The target was a HutD/Ves family protein from Caulobacteraceae, possibly a single domain of it: MITTVLPASERTATPWKNGGGVTREVAVWPPGSGLDDFDWRVSMAEVREPGAFSLFPGVERCLTVIEGGLRLTFGGGRAVSLNARSEPSIFPGDRACHGLPVGGAVVDLNVMVRRGRFRSQVERLSNARWRPIGDVALLIALEPLSVIEETRSDHRTTLGVLDGLICAFAPAPPPPTLQVGGRALGVSISAL

The starting binder was a 113-residue nanobody: QVQLQESGGGLVQAGGSLRLSCAASGNISSINVMGWYRQAPGKEREFVAAIYYNGRTRYADSVKGRFTISRDNAKNTVYLQMNSLKPEDTAVYYCASNYGLYWGQGTQVTVSS

In silico complex, binder last:
């Protein structure tokens, strides 16, 4: 298993044109891709104002609230309310979606994959043994924590708040289990 | 760690062909995707092609139909067959693995008119 730390302090903030939020890219494939040509993209958003989400043709989107409350309204009037304890919300990135922060600014994680080419899964972890699925995994620390590869106890990695750990591995044999010593989000991405 | 070594670069006439190789060594049981990027003088590094563990391929639009990526698992080597080469293909070609976590040193490809 190959791992690299993605420090939160190294992320570039991209303010939204309307001033209602900021996006920080966490990881993207292929490297250097923009919003029109990525295969998968992981980003964090700070949402301060209500607004429509950008549309991404052929994208499946998974949104997970890290802090605050966010109400999503979709075409046809369906709505969901999310907070930092809610399950990740999966929806088509190419269908209309409006986001409303409730009770203050929201921080969320967005995982976007090209439909039919990649699949994603996001899990909330708390002092857990985690076996990633797929061929690339991203762990986002929600508090300072340690990550230990279960069969290689000399491979301890320390993460600060919102630091990422990106891991890549072959689908066979399965990757080692990770021991996650705190609260985190586990992102798994699979090439189809 | 994974180490990547490119070979096969050189000078070729427009319309010609060249095959690049990328040999992987080190923790090769962890390799899942391998691919190619290129960087022309004064330009940003751009994606060329990738081959995934499941055998699926992805190509940049600028090389579709001219370039073919392939893999020899027994040799832990990925190839880029480049046909119908154009002067615009002149660049340093880099091998990358595991969604861009590891990179080779690059090999120069020069296409003369």
């Amino acid at each position: 298993m190959i791992t690299t730390v993605l420090p939160a302090s190294e992320r570039t903030a991209t303010p939204w044109k309307n001033g209602g939020g900021v996006t920080r890219e966490v990881a993207v494939w292929p490297p250097g891709s923009g919003l029109d040509d990525f295969d998968w993209r992981v980003s964090m958003a700070e949402v301060r104002e209500p607004g429509a989400f950008s549309l991404f043709p052929g994208v499946e989107r998974c949104l997970t609230v890290i802090e605050g409350g966010l109400r999503l309204t979709f075409g046809g009037g369906r709505a969901v309310s999310l907070n930092a304890r809610s399950e990740p919300s999966i929806f088509p990135g190419d269908r209309a979606c409006h986001g409303l922060p409730v009770g203050g600014a929201v921080v969320d994680l967005n995982v976007m994959v090209r439909r039919g080419r990649f699949r994603s899964q996001v899990e909330r972890l708390s002092n857990a043994r985690w076996r990633p699925i797929g061929d690339v995994a991203l762990l986002i620390a929600l508090e300072p924590l340690s990550v230990i590869e279960e069969t290689r106890s000399d491979h301890r990695t320390t993460l600060g708040v919102l630091d990422g750990l990106i891991c890549a591995f072959a689908p066979a044999p399965p990757p080692p289990t990770l021991q996650v010593g705190g609260r985190a989000l586990g992102v798994s991405i699979s090439a189809l | 760690q994974v180490q990547l070594q490119e070979s096969g670069g050189g000078l070729v006439q427009a319309g010609g062909s060249l095959r690049l190789s990328c040999a992987a060594s080190g923790n090769i049981s962890s390799i899942n995707v391998m691919g190619w990027y290129r960087q022309a003088p004064g330009k940003e590094r751009e994606f060329v092609a990738a081959i995934y563990y499941n055998g699926r391929t992805r190509y940049a639009d600028s090389v579709k139909g001219r370039f073919t990526i392939s893999r020899d698992n027994a040799k832990n080597t990925v190839y880029l067959q480049m046909n119908s080469l154009k002067p615009e293909d002149t660049a340093v070609y880099y091998c990358a693995s595991n969604y861009g976590l590891y990179w080779g040193q690059g090999t120069q490809v020069t296409v003369s008119s």

On the target, the site combined strand residues, including I2, W29, D39, W40, F118, D135 and V136, with loop residues such as P30, D37, R117, F169, P171 and L192. It offered aromatic and aliphatic surface dotted with charges. Numbering runs sequentially along each chain, without an antibody scheme.

Every structure and binding outcome here was computed, not measured. Each variant was built on, and compared with, the best design so far, called the template.

## Variant 1: L101->A + Y102->F

In the binder's CDR3, L101 and Y102 both rested against the target's I2. With these two mutations, the nanobody was predicted to bind more weakly, so the template stayed. F102 still packed on I2, but A101 hardly reached it, and the binder's Y99 lost packing against the target's F118 and D135. Shortening the leucine probably cost hydrophobic contact, though the mutations were not separated.

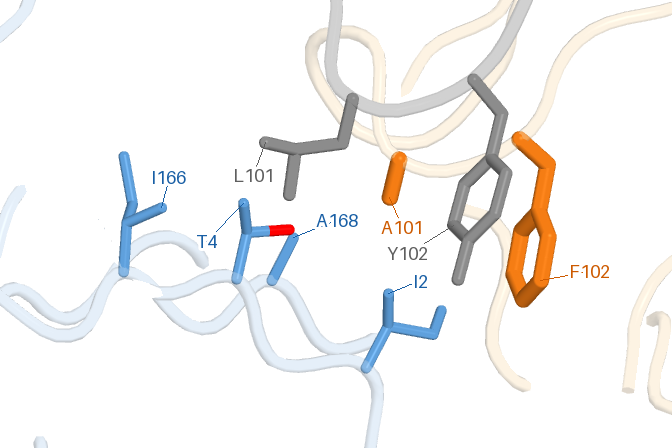
L101->A + Y102->F near the target's I2, T4, I166 and A168, with old side chains gray, new ones orange and target residues blue. Dashes in these pictures mark polar contacts in a single prediction; the discussion ignores those that don't recur across predictions.

## Variant 2: N32->L + R58->N

The binder's N32, in CDR1, hydrogen-bonded to the target backbone at D135 and F169. Its R58, in CDR2, packed on the target's P30, hydrogen-bonded to the D37 backbone and formed a salt bridge with D39. Predicted binding was sharply reduced, and no reliable pose emerged. Leucine has no side-chain hydrogen bonds to offer and asparagine has no charge, so either could have been responsible.

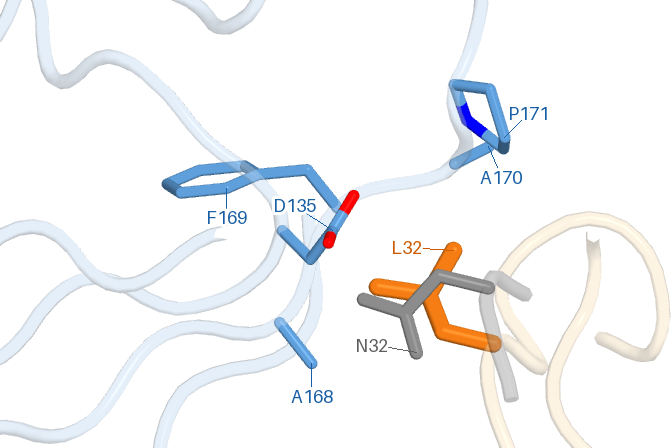
N32->L beside the target's D135, F169 and P171.

## Variant 3: A50->T + Y102->A

A50, in the binder's CDR2, only grazed the target's W29, while Y102 lay against I2. The modelled interaction got stronger, and this variant became the template. T50 now packed on W29, as did the binder's V33, and L101 reached the target's I166. A102 made no lasting contact. Threonine may have filled a gap beside the tryptophan, but the gain belonged to the pair.

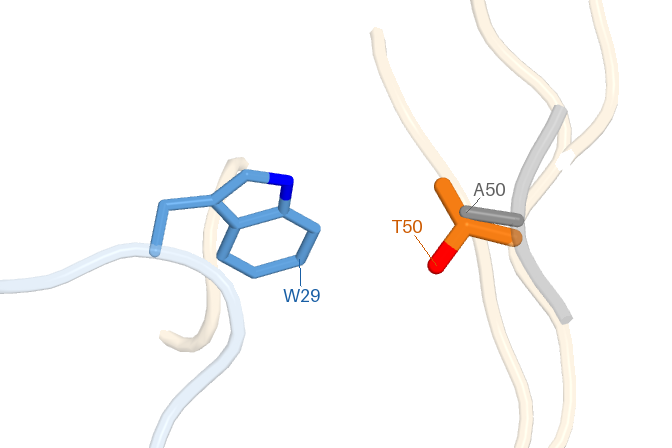
A50->T next to the target's W29.

## Variant 4: N32->G + Y53->F

N32 had its hydrogen bonds to the target backbone at D135 and F169, and the binder's Y53, in CDR2, leaned on the target's P171. The variant was expected to be a stronger binder, and both mutations were carried forward. G32 merely brushed F169 and A170, while F53 spread across D135, A170 and P171. The binder's N98 also gained a hydrogen bond to the A168 backbone. Broader ring packing may have outweighed the lost asparagine bonds, although neither mutation was tested alone.

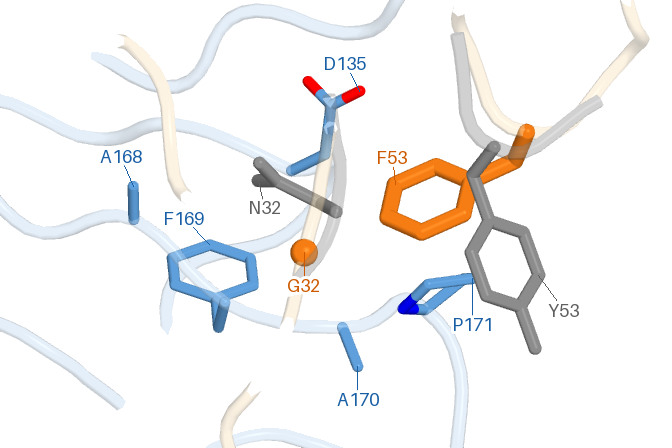
N32->G + Y53->F near the target's D135, F169, A170 and P171.

## Variant 5: T50->D

The binder's T50 packed against the target's W29. With aspartate there, predicted binding fell steeply, and the complex could not be modelled with confidence. This spot had accommodated alanine and threonine, both small and neutral. A carboxylate would probably have had to shed its water against the indole ring with little in return.

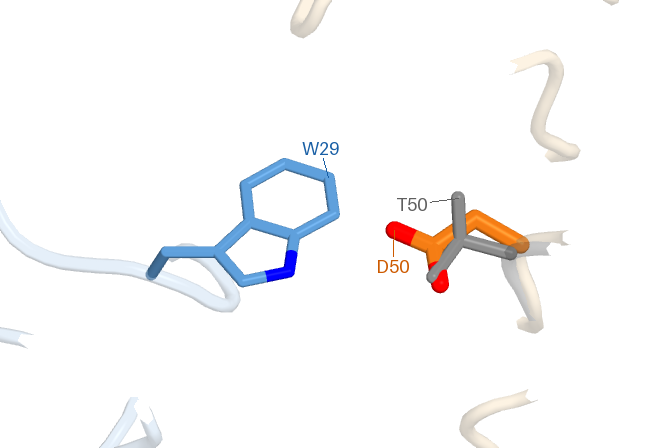
T50->D beside the target's W29, with the variant laid onto the earlier design's pose.

## Variant 6: Y99->F

Y99, in the binder's CDR3, nestled among the target's W29, W40 and V136, and both packed on and hydrogen-bonded to D135. The phenylalanine variant was predicted to bind far more weakly, with no trustworthy pose. Only a hydroxyl had been removed, which suggested that this largely hydrophobic niche needed a polar tip as well as a ring.

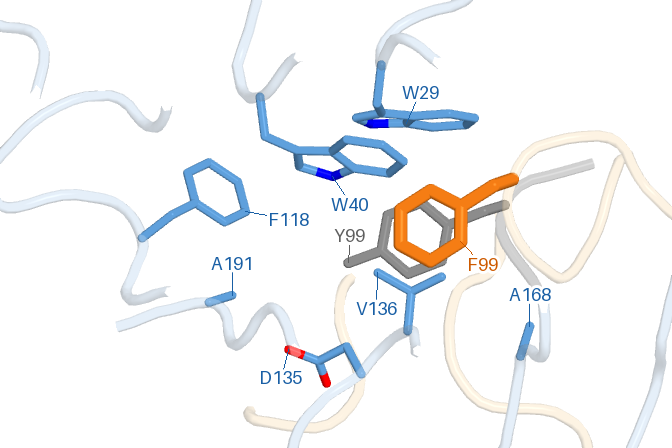
Y99->F among the target's W29, W40, D135 and V136.

## Variant 7: R58->N + N98->T

The binder's R58 held the target's P30, D37 and D39. Its N98, in CDR3, packed on I2 and A168 and hydrogen-bonded to the A168 backbone. The modelled interaction got much weaker, and the nanobody's placement became uncertain. This was another steep loss involving R58->N, which pointed toward the salt bridge, but the shorter T98 could also have contributed.

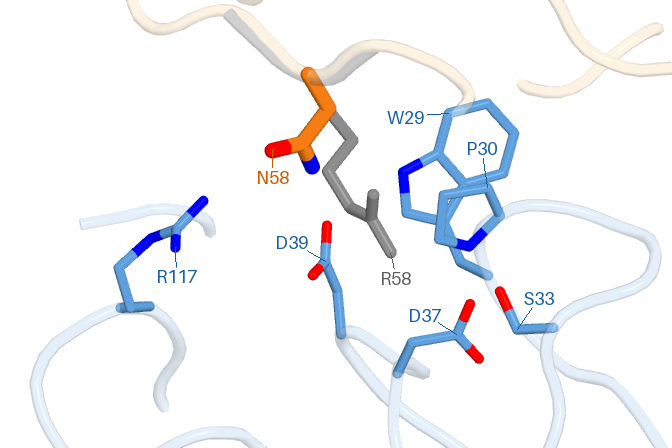
R58->N near the target's P30, D37 and D39, with the variant laid onto the earlier design's pose.

## Variant 8: S29->Y

S29, in the binder's CDR1, touched the target's P173. The tyrosine variant was expected to be a much weaker binder and had no dependable pose. Aromatic rings often stack well on proline, so the contacts left this unexplained. The bulk may have crowded the target or reshaped CDR1.

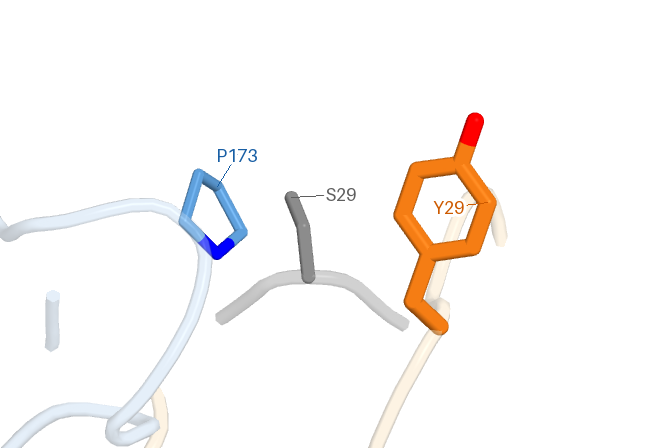
S29->Y beside the target's P173, with the variant laid onto the earlier design's pose.

## Variant 9: G32->P + Y99->R

The binder's G32 skimmed the target's F169 and A170, while Y99 filled the niche formed by W29, W40, D135 and V136. Predicted binding dropped heavily, leaving no convincing complex. Arginine might have paired with D135, but it lacked the tyrosine's ring, and proline could have strained the CDR1 backbone. Their effects could not be told apart.

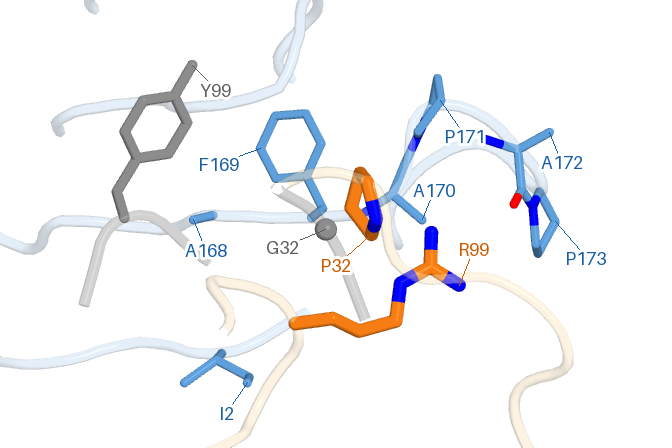
G32->P + Y99->R with the target's I2, A168, F169 and P171, the variant laid onto the earlier design's pose.

## Variant 10: G32->R

The binder's G32 had no side chain and made only glancing contact with the target's F169 and A170. With arginine, the nanobody was predicted to bind more tightly, and this became the template. R32 formed a salt bridge with the target's D135, packed on P171 and hydrogen-bonded to the A191 backbone. Its length and positive charge probably explained the gain.

The pose also shifted. The binder's F53 settled on the target's A191 and L192, and R56 gained a salt bridge with D39, while F47 and T50 lost their packing on W29.

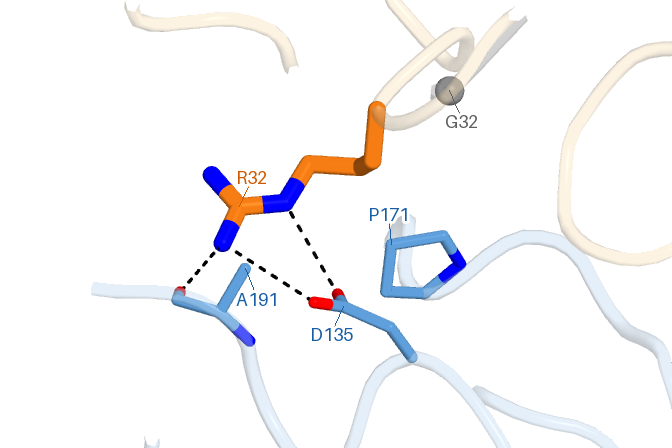
G32->R with the target's D135, P171 and A191, the old binder laid onto the new pose.

## Variant 11: L101->Y + A102->V

The binder's L101 now covered the target's M1, A168, F169 and A170, and A102 had no regular partner. Predicted binding was essentially unchanged, so the template was kept. Y101 covered the same patch and added I2, while V102 stayed clear of the target and R32 lost its packing on P171. The patch seemed to accept either large side chain, with no net benefit from the ring.

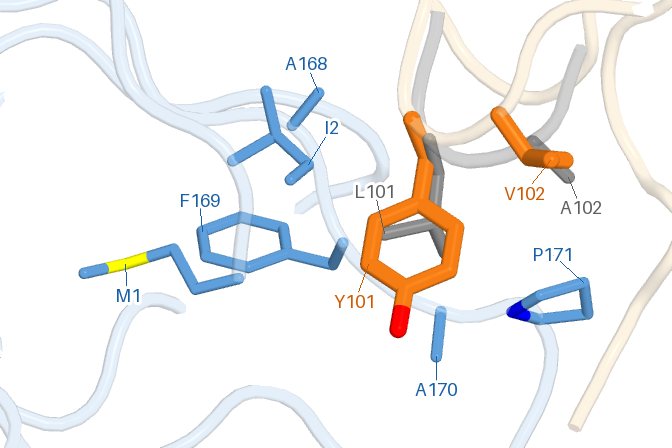
L101->Y + A102->V near the target's M1, I2, A168, F169 and A170.

## Variant 12: I31->F + A102->V

Neither the binder's I31, in CDR1, nor its A102 made persistent contact with the target. The modelled interaction got far weaker, and no pose could be trusted. Interface contacts did not account for this. Since V102 had been tolerated in the previous variant, F31 was the likelier cause, perhaps by disturbing the loop that carried R32.

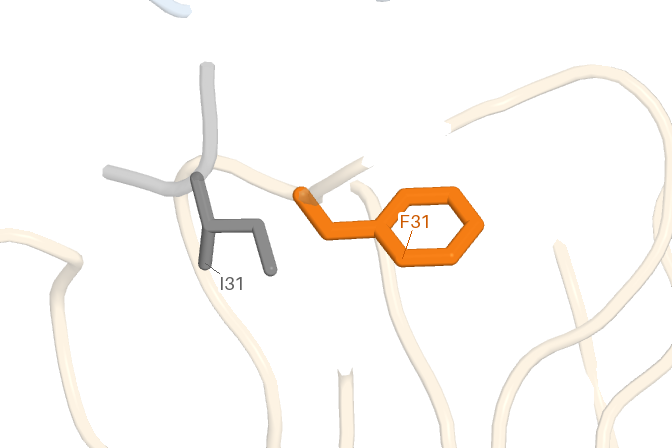
I31->F, with no target residue close enough to be drawn.

## Variant 13: R58->N + N98->V

The binder's R58 still bridged to the target's D39 and contacted P30 and D37, whereas N98 now only brushed the stretch from A168 to P171. This variant was expected to be a far weaker binder. It adopted a different pose, with V98 on the target's W29. N58 packed on P30 and hydrogen-bonded to D39, but the salt bridge and the D37 backbone bond were gone. A neutral amide seemed a poor substitute for arginine, although V98 may have shared the blame.

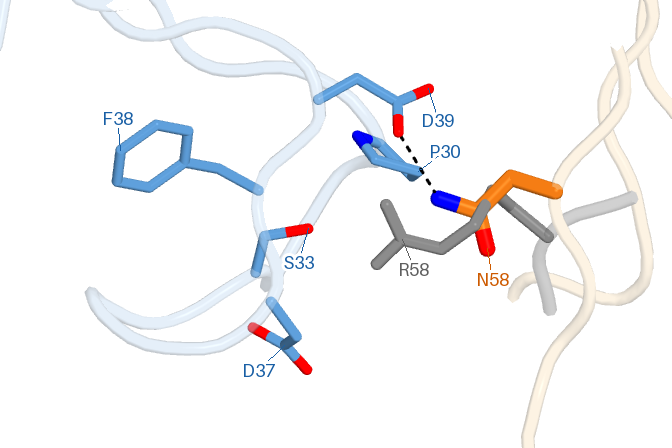
R58->N near the target's P30, D37 and D39.

## Variant 14: G100->I

G100, in the binder's CDR3, lightly touched the target's I2 and A168. Isoleucine reduced predicted binding, and the template stood. I100 found no stable contact, and the binder's R32 lost its packing on P171, though Y52 gained some on A191. A branched side chain may have restricted a backbone shape that glycine allowed.

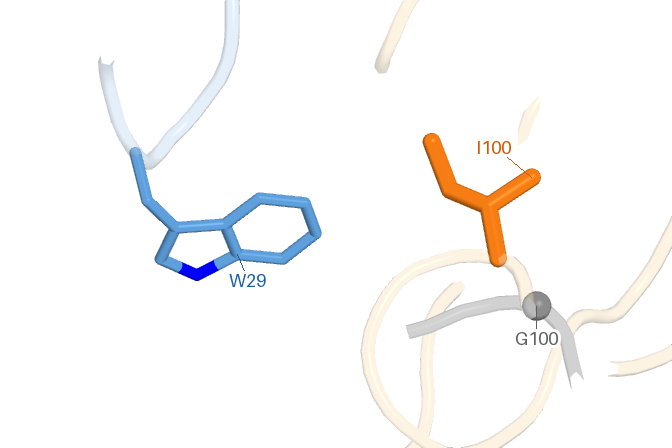
G100->I with the target's W29.

## Variant 15: S30->E + R56->G

The binder's S30, in CDR1, sat at the fringe of the target's A170 and P171. Its R56, in CDR2, formed a salt bridge with D39 and packed on R117 and F118. The double mutant was predicted to bind much more weakly. E30 only grazed P171, and G56 had no sustained contact. Losing the arginine's interactions was the simplest explanation, though the glutamate's share was unknown.

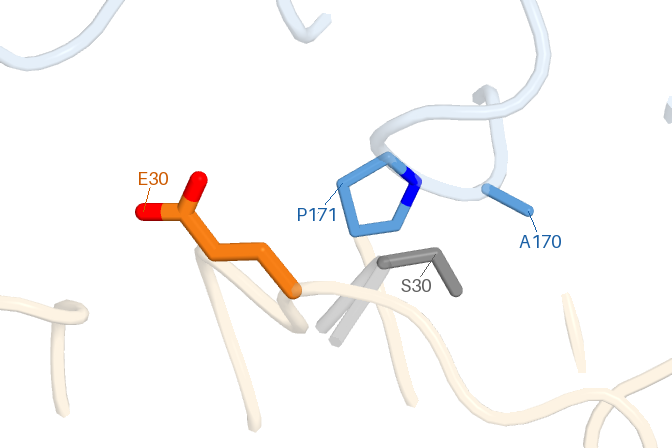
S30->E near the target's A170 and P171.

## Variant 16: R56->S

The binder's R56 paired with the target's D39 and lay against F118, but also sat close to the like charge of R117. With serine, the modelled interaction weakened greatly. S56 scarcely reached R117, and both the salt bridge and the packing disappeared. This single mutation suggested that the arginine's contacts were worth much more than any repulsion it suffered.

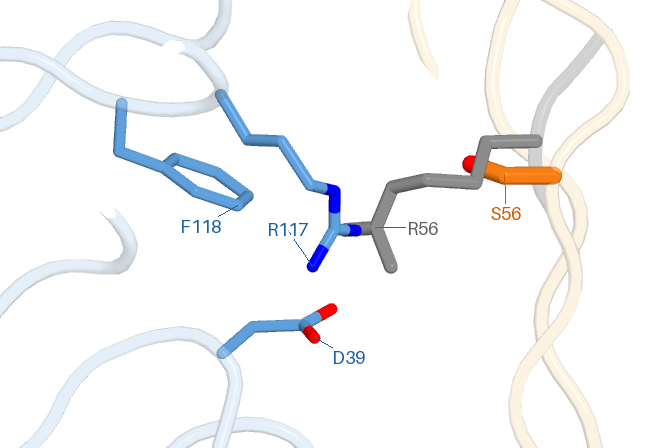
R56->S near the target's D39, R117 and F118.

## Variant 17: N54->M + R58->K

In the binder's CDR2, N54 hydrogen-bonded to the backbone of the target's L192, and R58 engaged P30, D37 and D39. Predicted binding was severely reduced, and the pose was left unresolved. Lysine kept the charge but lacked the forked guanidinium group that can reach several partners, while methionine gave up the amide. Either loss could have mattered.

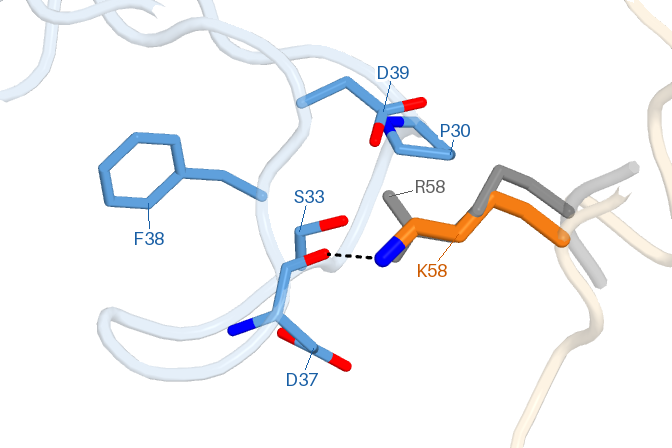
R58->K near the target's P30, D37 and D39.

## The design and its target

The best design overall was variant 10, which differed from the start by N32->R + A50->T + Y53->F + Y102->A. It was predicted to bind far more tightly than the starting nanobody, with a confidently modelled interface.

Its sequence was: QVQLQESGGGLVQAGGSLRLSCAASGNISSIRVMGWYRQAPGKEREFVATIYFNGRTRYADSVKGRFTISRDNAKNTVYLQMNSLKPEDTAVYYCASNYGLAWGQGTQVTVSS

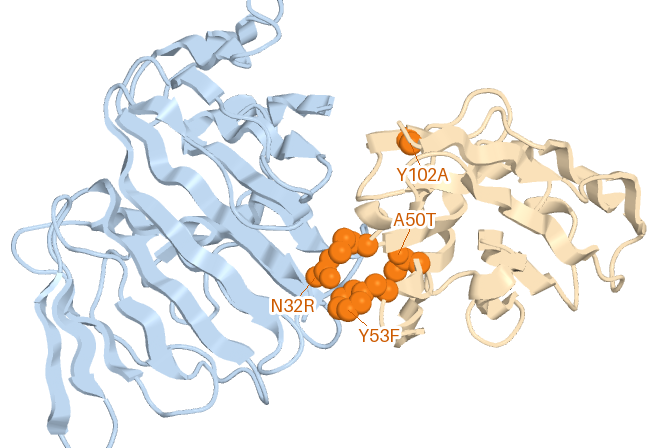
The whole final complex, with the target pale blue, the binder pale orange and the side chains that differ from the start as orange spheres.

The predictions favored long, positive side chains facing this target's aspartates: the binder's R32 against D135, and R56 and R58 against D39. Single mutations supported R32 and R56. Every variant lacking R58 was expected to be much weaker, but each carried another mutation too.

They also favored tyrosine at binder position 99, with its ring among the target's W29, W40 and V136 and a hydrogen bond that ended up going to W40. Around these anchors, the binder's F53 covered A191 and L192, and leucine or tyrosine at 101 covered M1 and A168 to A170. The binder's Y52, never mutated, hydrogen-bonded to W29 and D39, and N54 to the L192 backbone. Position 102 needed no large side chain.

On the binder, the predictions argued against a negative charge at 50, added bulk at 29, 100 and probably 31, shortening the arginines, and removing the hydroxyl of Y99.